# Side-chain swaps in a nanobody against a suppressor of fused domain protein

The target was a suppressor of fused domain protein from Actinomycetes, possibly a single domain of it.

Target sequence: MTEIVYDNLPDGLLTVLTYGLSLAEHPDWQLGSPELCLSVNSANVIWAHAVGFLAEQLRGTCPFGYGSTINFGERIVPESEMTAFCVSAPLVLDRGDCLGIDVGPAGHESHDVINIQGMYPIHEVERQFINEYGLAAFWKSDWEPANVLRRPAI

Starting nanobody, numbered sequentially rather than by an antibody scheme: QVQLQESGGGLVQAGGSLRLSCTTSGFISSIVYISWFRQAPGEEREFVGAIRLKSGSTDYADSVKGRFTISRDNAKNTFYLQMNSLKTEDTAVYYCAALSVERGDGLDIYIYWGQGTQVTVSS

A model of the two together, with the target as the first chain:
Amino acid sequence: MTEIVYDNLPDGLLTVLTYGLSLAEHPDWQLGSPELCLSVNSANVIWAHAVGFLAEQLRGTCPFGYGSTINFGERIVPESEMTAFCVSAPLVLDRGDCLGIDVGPAGHESHDVINIQGMYPIHEVERQFINEYGLAAFWKSDWEPANVLRRPAI
Amino acid sequence: QVQLQESGGGLVQAGGSLRLSCTTSGFISSIVYISWFRQAPGEEREFVGAIRLKSGSTDYADSVKGRFTISRDNAKNTFYLQMNSLKTEDTAVYYCAALSVERGDGLDIYIYWGQGTQVTVSS
């Protein structure tokens, strides 16, 4: 499994994309595993490592569909109070660039297509809100998706 | 609501063996697997191995395959990490973690961490 890290691209953001995880170590991933993308206003590469960690540990369990939430169980990095993630469309990629490649013959599960999914650091109260009211309701609040030092939006 | 407590750490000579325990309490019915991780000073937390609770199947990091074994006791509350043929590079704080699925569709995932137990392998 590989994490491709783009420093300051776009300007002011650290961007990570997972690559080849399902091909290298875990054949179960190649039949429906997503690739994950994160963009944050931090230089701390631990954000990228957390995404790679979750991709590896949650394979076969989490579908990484829109509205998925993950409680990381602790602060992801010391300088941010955020302890969770939600899954939505990637911040820095157009929809056409997010659509995966159908890599299999007919009969693959719903994860047969490789899709790029956006991982968004969030606060625990926001994770609870998404699970109670939905991802769409959370997006109606005014929040800065890449800002890992922001106050809770709710 | 899941609580994890590691025990069994200590000092051991290279080539020796040690068994760590992870005792679970709280609402454990939603746990899908128990994992072991380790972290040496100044290093990132590294995956060691996992056991899936439903199937009992195990998976291990390449660095420990053939030396480490994860098992579960008959009461289903305690998980073990049996560490054989220990090397000095196995020195670390060892953590157990539980991955819990809080919704049937898999859309709400929790990771619970224990406090860790120190393993020191001397040459």

Every structure and outcome here was predicted computationally, and none has been tested by experiment.

## CDR3 residues 105 to 108

The first variant carried D105R in CDR3, and its predicted binding was weaker than that of the starting design, which remained the parent. Asp105 had only grazed the target's Pro63, and with arginine the nanobody could not be placed reliably. Reversing the charge may have disturbed the loop, but so faint a contact did not explain the loss.

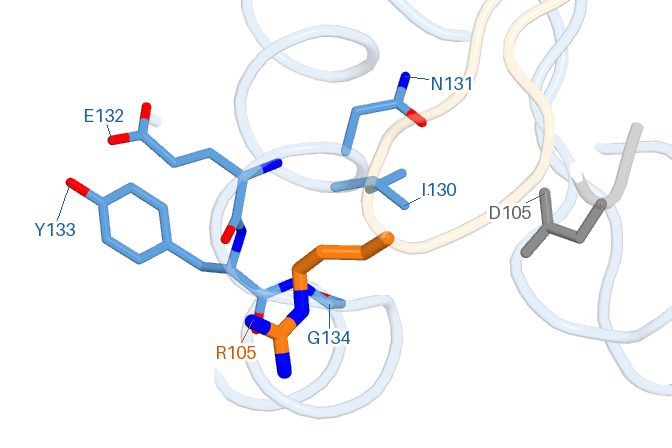
D105R laid onto the parent's pose near target Ile130 to Gly134, with the old side chain gray, the new one orange and target residues blue. In every panel, a dashed line is a polar contact in that particular model; the text follows the consensus of the predictions, so the two can differ.

Two residues along, L107I also reduced predicted binding. Leu107 had rested against target Pro63 and Ser68 while pairing its backbone with that of Thr69, whereas the isoleucine variant had no dependable pose. The two side chains are isomers, so shape probably mattered more than hydrophobicity.

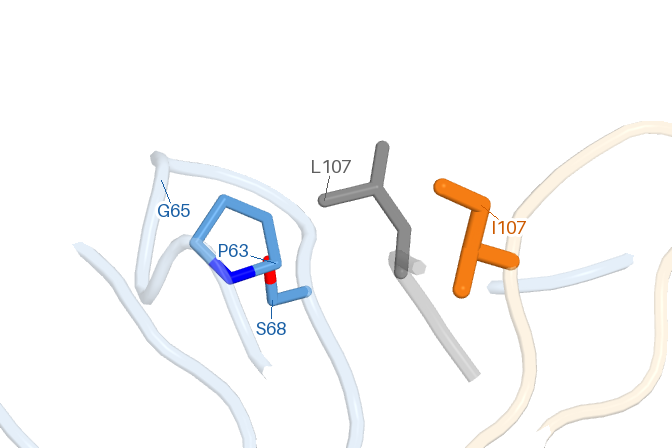
L107I beside target Pro63, Gly65 and Ser68.

The neighboring swap, D108Q, was expected to hurt. Asp108 had formed a salt bridge with target Arg127 and hydrogen bonds with Thr69 and Asn131. Glutamine is longer and neutral, so it cannot keep the salt bridge, which may be why the modelled complex became uncertain.

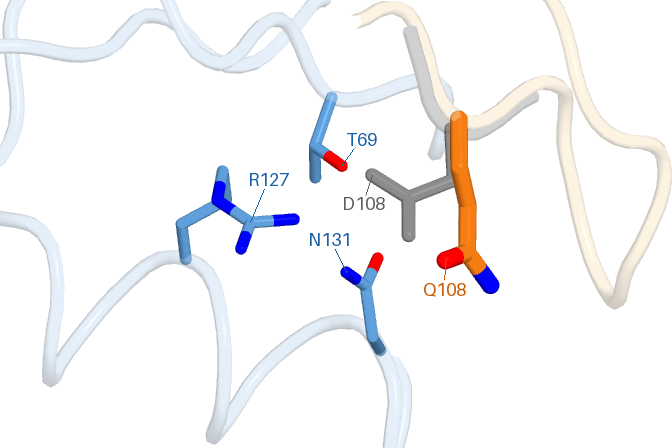
D108Q with target Thr69, Arg127 and Asn131.

## CDR2 and CDR1

In CDR2, D59W weakened predicted binding. Asp59 had made no consistent contact with the target, and the tryptophan variant found no convincing placement. No lost interaction accounted for this, although a bulky ring in place of a small charged group could have affected the nanobody itself.

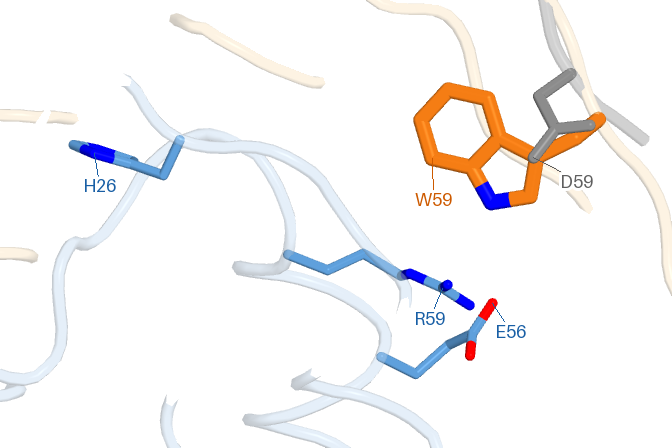
D59W with target His26, Glu56 and Arg59.

Predicted binding was likewise reduced by R52L, in the same loop. Arg52 had brushed target Arg59 and Thr61, and leucine left the binding mode unresolved. A long polar side chain may suit this polar edge better, though the contacts were too light to say.

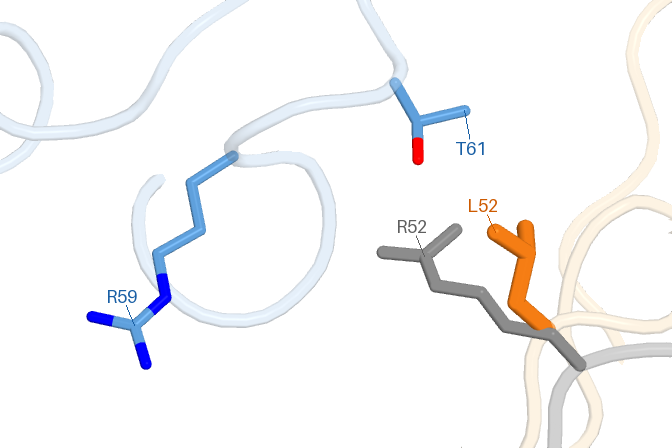
R52L near target Arg59 and Thr61.

With Y33K in CDR1, predicted binding was much stronger, and this variant became the parent. Tyr33 had scarcely reached target Gln57 and Thr61, but lysine donated a hydrogen bond to the backbone of Gln57. The nanobody's Leu99 also gained packing against target Thr61. A flexible chain ending in an amine probably reached the helix carbonyl more easily than a rigid ring could, and may have let CDR3 settle closer.

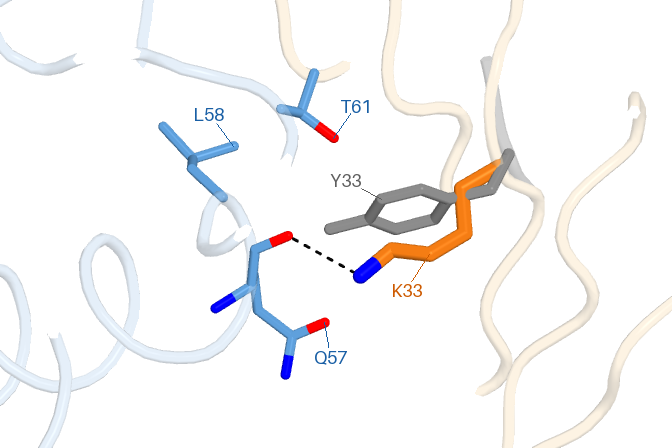
Y33K with target Gln57, Leu58 and Thr61.

## CDR3 along the target's strand and helices

L107T, made on the Lys33 parent, improved predicted binding and was carried forward. Threonine kept leucine's packing on target Pro63 and Ser68 and its backbone pairing with Thr69. Next door, the nanobody's Asp108 gained hydrogen bonding to target Asn131 relative to the parent. Since the contacts at position 107 stayed the same, the benefit may have been indirect, with a small, polar, strand-favoring residue helping to position its neighbor.

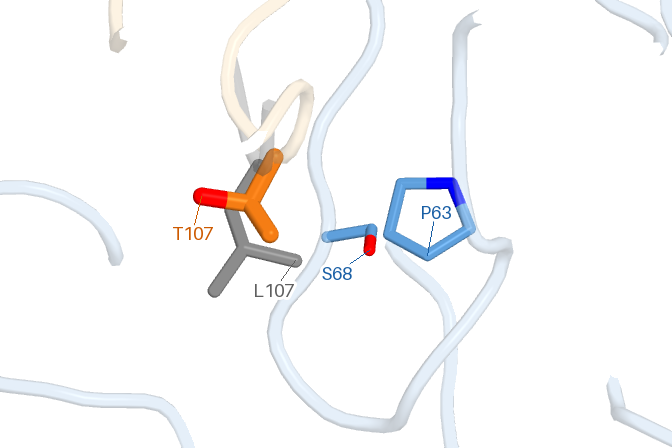
L107T beside target Pro63 and Ser68.

Removing a side chain near the start of CDR3, with L99G, sharply reduced predicted binding. Leu99 had lain against target Leu58 and Thr61, and without it no reliable complex emerged. Glycine offers no hydrophobic side chain and loosens the backbone, and either effect could have contributed.

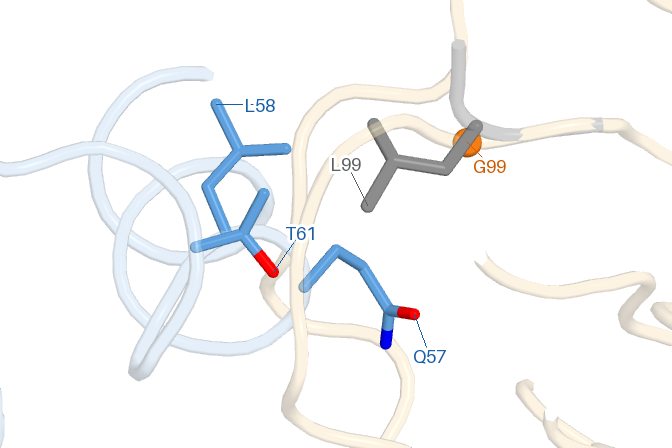
L99G laid onto the parent's pose, with target Gln57, Leu58 and Thr61.

At the other end of CDR3, I111T was expected to hurt badly. Ile111 had paired its backbone with that of target Asn71. In the variant the nanobody adopted a different pose, with Thr111 against target Leu58 instead. Although the original contact ran through the main chain, a larger nonpolar side chain may have been needed to hold that segment in register.

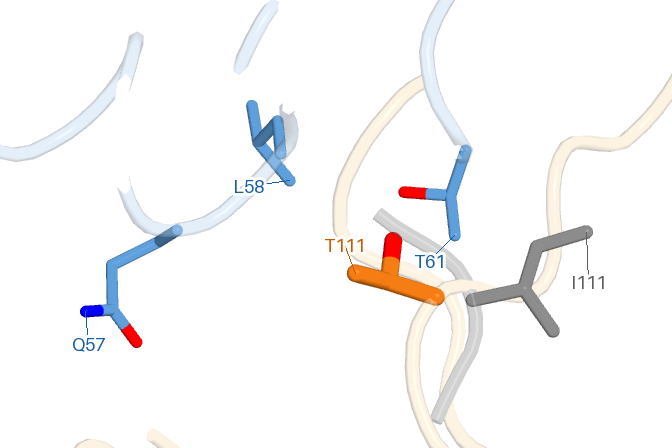
I111T with the parent laid onto the variant's pose, showing target Gln57, Leu58 and Thr61.

The next variant, D108T, had weaker predicted binding than the parent. Aspartate's salt bridge to target Arg127 and hydrogen bonds to Thr69 and Asn131 gave way to glancing contacts, and the nanobody's Thr107 lost its packing on target Ser68. Together with the glutamine result, this suggested that polarity alone was insufficient and that the site favored a short, negatively charged side chain.

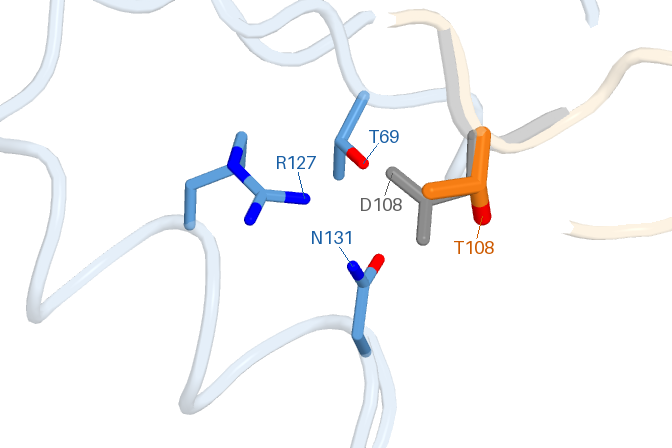
D108T with target Thr69, Arg127 and Asn131.

G106W, in the middle of CDR3, made predicted binding far weaker. Gly106 had skimmed target Thr61, Cys62 and Pro63, while tryptophan packed against Thr61 and Cys62, so the added contact did not explain the outcome. Glycine may have permitted a turn or close approach that a large ring could not.

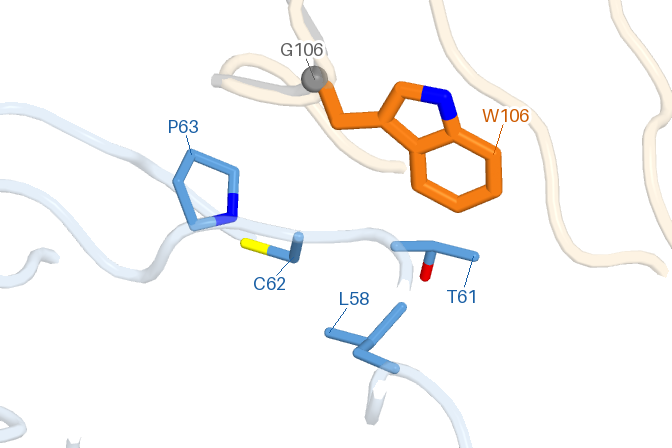
G106W among target Leu58, Thr61, Cys62 and Pro63.

Position 107 changed again with T107I, and predicted binding was reduced. Isoleucine retained the contact with target Pro63 and the backbone pairing with Thr69, but no longer packed against Ser68. It had now fared worse than both leucine and threonine. Because threonine also branches at the beta carbon, branching alone could not be the cause; branching combined with extra nonpolar bulk was a likelier one.

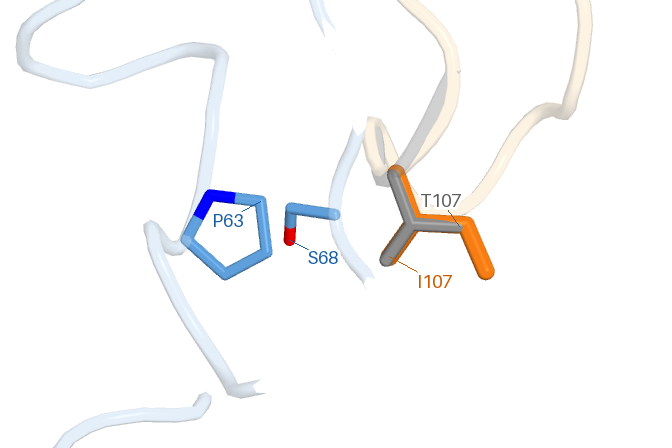
T107I beside target Pro63 and Ser68.

A large drop in predicted binding followed R103M, also in CDR3. Arg103 had hydrogen-bonded to target Asn131, and the methionine variant could not be positioned with confidence. Methionine preserves much of arginine's length but lacks its charge and hydrogen-bond donors, so the polar tip probably helped tether the loop to that helix.

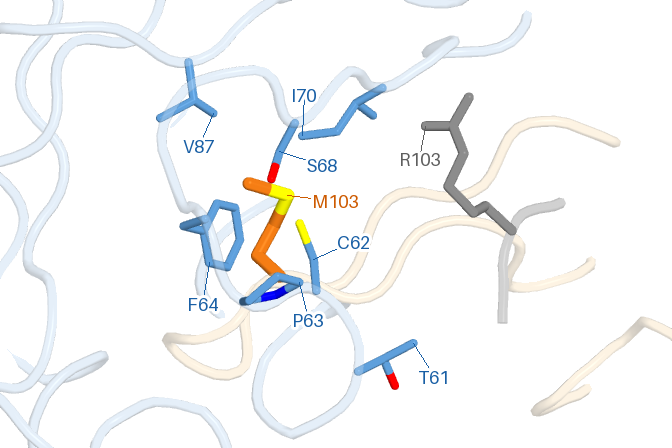
R103M laid onto the parent's pose, with target Thr61 to Phe64, Ser68, Ile70 and Val87.

## CDR3 residues 109 to 111, around target Asn71

Y110N strengthened predicted binding and joined Lys33 and Thr107 in the parent. Tyr110 had leaned on target Asn71 and Arg127 and hydrogen-bonded to the arginine. Asparagine kept that bond and the packing on Asn71, and added a hydrogen bond to Asn71. Elsewhere, the nanobody's Arg103 gained a bond to the backbone of target Asn131, while Thr107 lost its packing on target Pro63 and Asp108 its bond to target Thr69. A compact amide seemed to suit this polar patch, though the gain could not be assigned to any single contact.

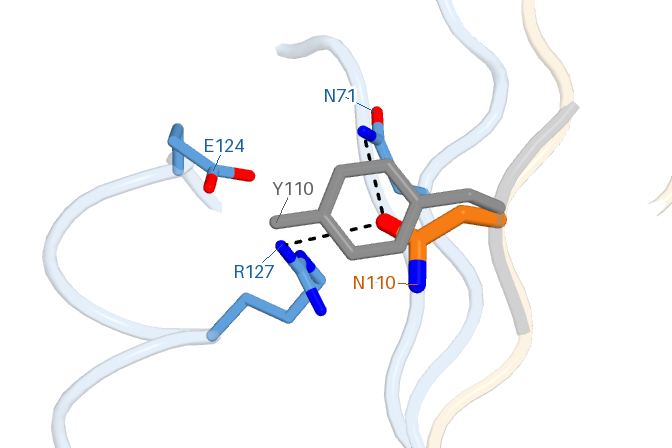
Y110N with target Asn71, Glu124 and Arg127.

I111L left predicted binding essentially unchanged, so the parent kept isoleucine. Leucine preserved the backbone pairing with target Asn71 and added packing on Phe53, without a clear benefit. Set beside the threonine variant, this suggested that the position needed hydrophobic bulk but tolerated a change in shape.

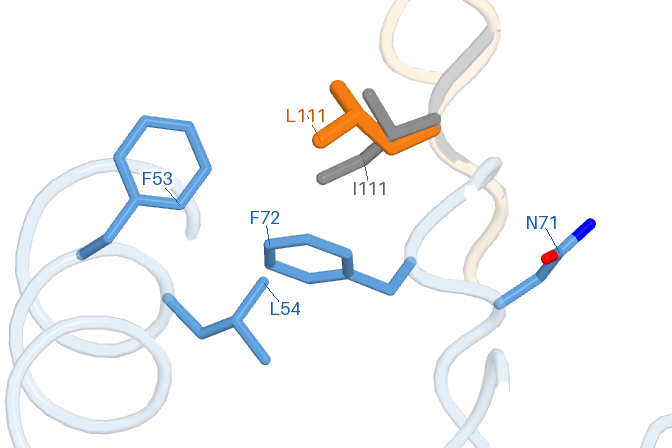
I111L with target Phe53, Leu54, Asn71 and Phe72.

With I109T, predicted binding was again about the same, and the swap was not retained. Ile109 had nestled against target Leu58, Cys62 and Ile70, with its backbone bonded to Thr69 and Asn71. Threonine kept the backbone bonds but packed only on Cys62, and the nanobody's Asn110 lost its bond to target Arg127. That these losses cost so little suggested that strand pairing, which both residues favor, mattered most here.

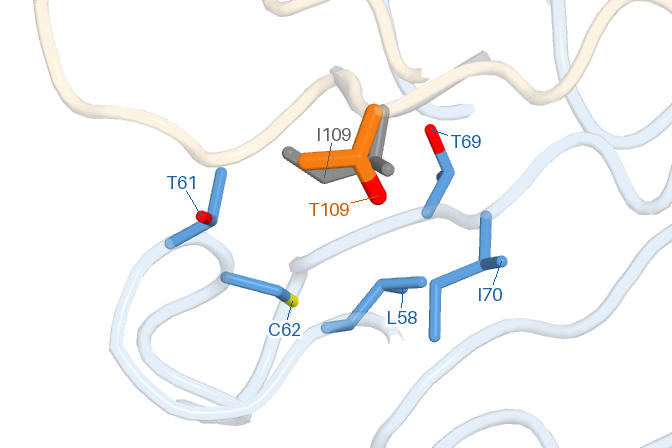
I109T among target Leu58, Thr61, Cys62, Thr69 and Ile70.

## The interface as a whole

The best design combined Y33K, L107T and Y110N. Its predicted binding was much stronger than that of the starting nanobody, and its interface was modelled with confidence.

Final sequence: QVQLQESGGGLVQAGGSLRLSCTTSGFISSIVKISWFRQAPGEEREFVGAIRLKSGSTDYADSVKGRFTISRDNAKNTFYLQMNSLKTEDTAVYYCAALSVERGDGTDINIYWGQGTQVTVSS

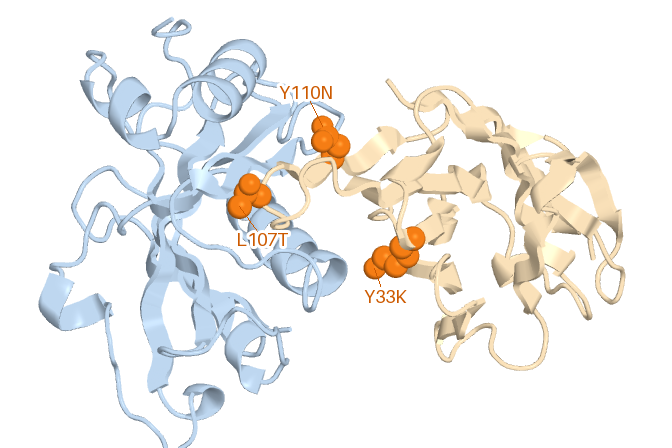
The final complex, with the target pale blue, the nanobody pale orange and the side chains changed by Y33K, L107T and Y110N as orange spheres.

The predictions favored a CDR3 that ran alongside the target's strand, with nanobody residues 107, 109 and 111 pairing through their backbones with target Thr69 and Asn71. Threonine was the best residue tried at 107, isoleucine or threonine served at 109, and isoleucine or leucine at 111. The intervening positions favored short polar side chains: aspartate at 108 for target Arg127 and Asn131, and asparagine at 110 for target Asn71 and Arg127.

Around that strand, the preferred nanobody had Leu99 covering target Leu58 and Thr61, and long, basic hydrogen-bond donors at 33, 52 and 103 reaching target Gln57, Thr61 and Asn131, respectively. Its framework contributed too, with Phe37 and Trp113 against target Phe53 and Arg45 in a salt bridge with target Glu74, although those positions were never varied.

The predictions argued against removing the charged groups at nanobody positions 52, 103 and 108, stripping Leu99 to glycine, or placing isoleucine at 107 or threonine at 111. They also disfavored tryptophan at 59 or 106 and arginine at 105, where the smaller original residues were preferred despite making little or no contact with the target.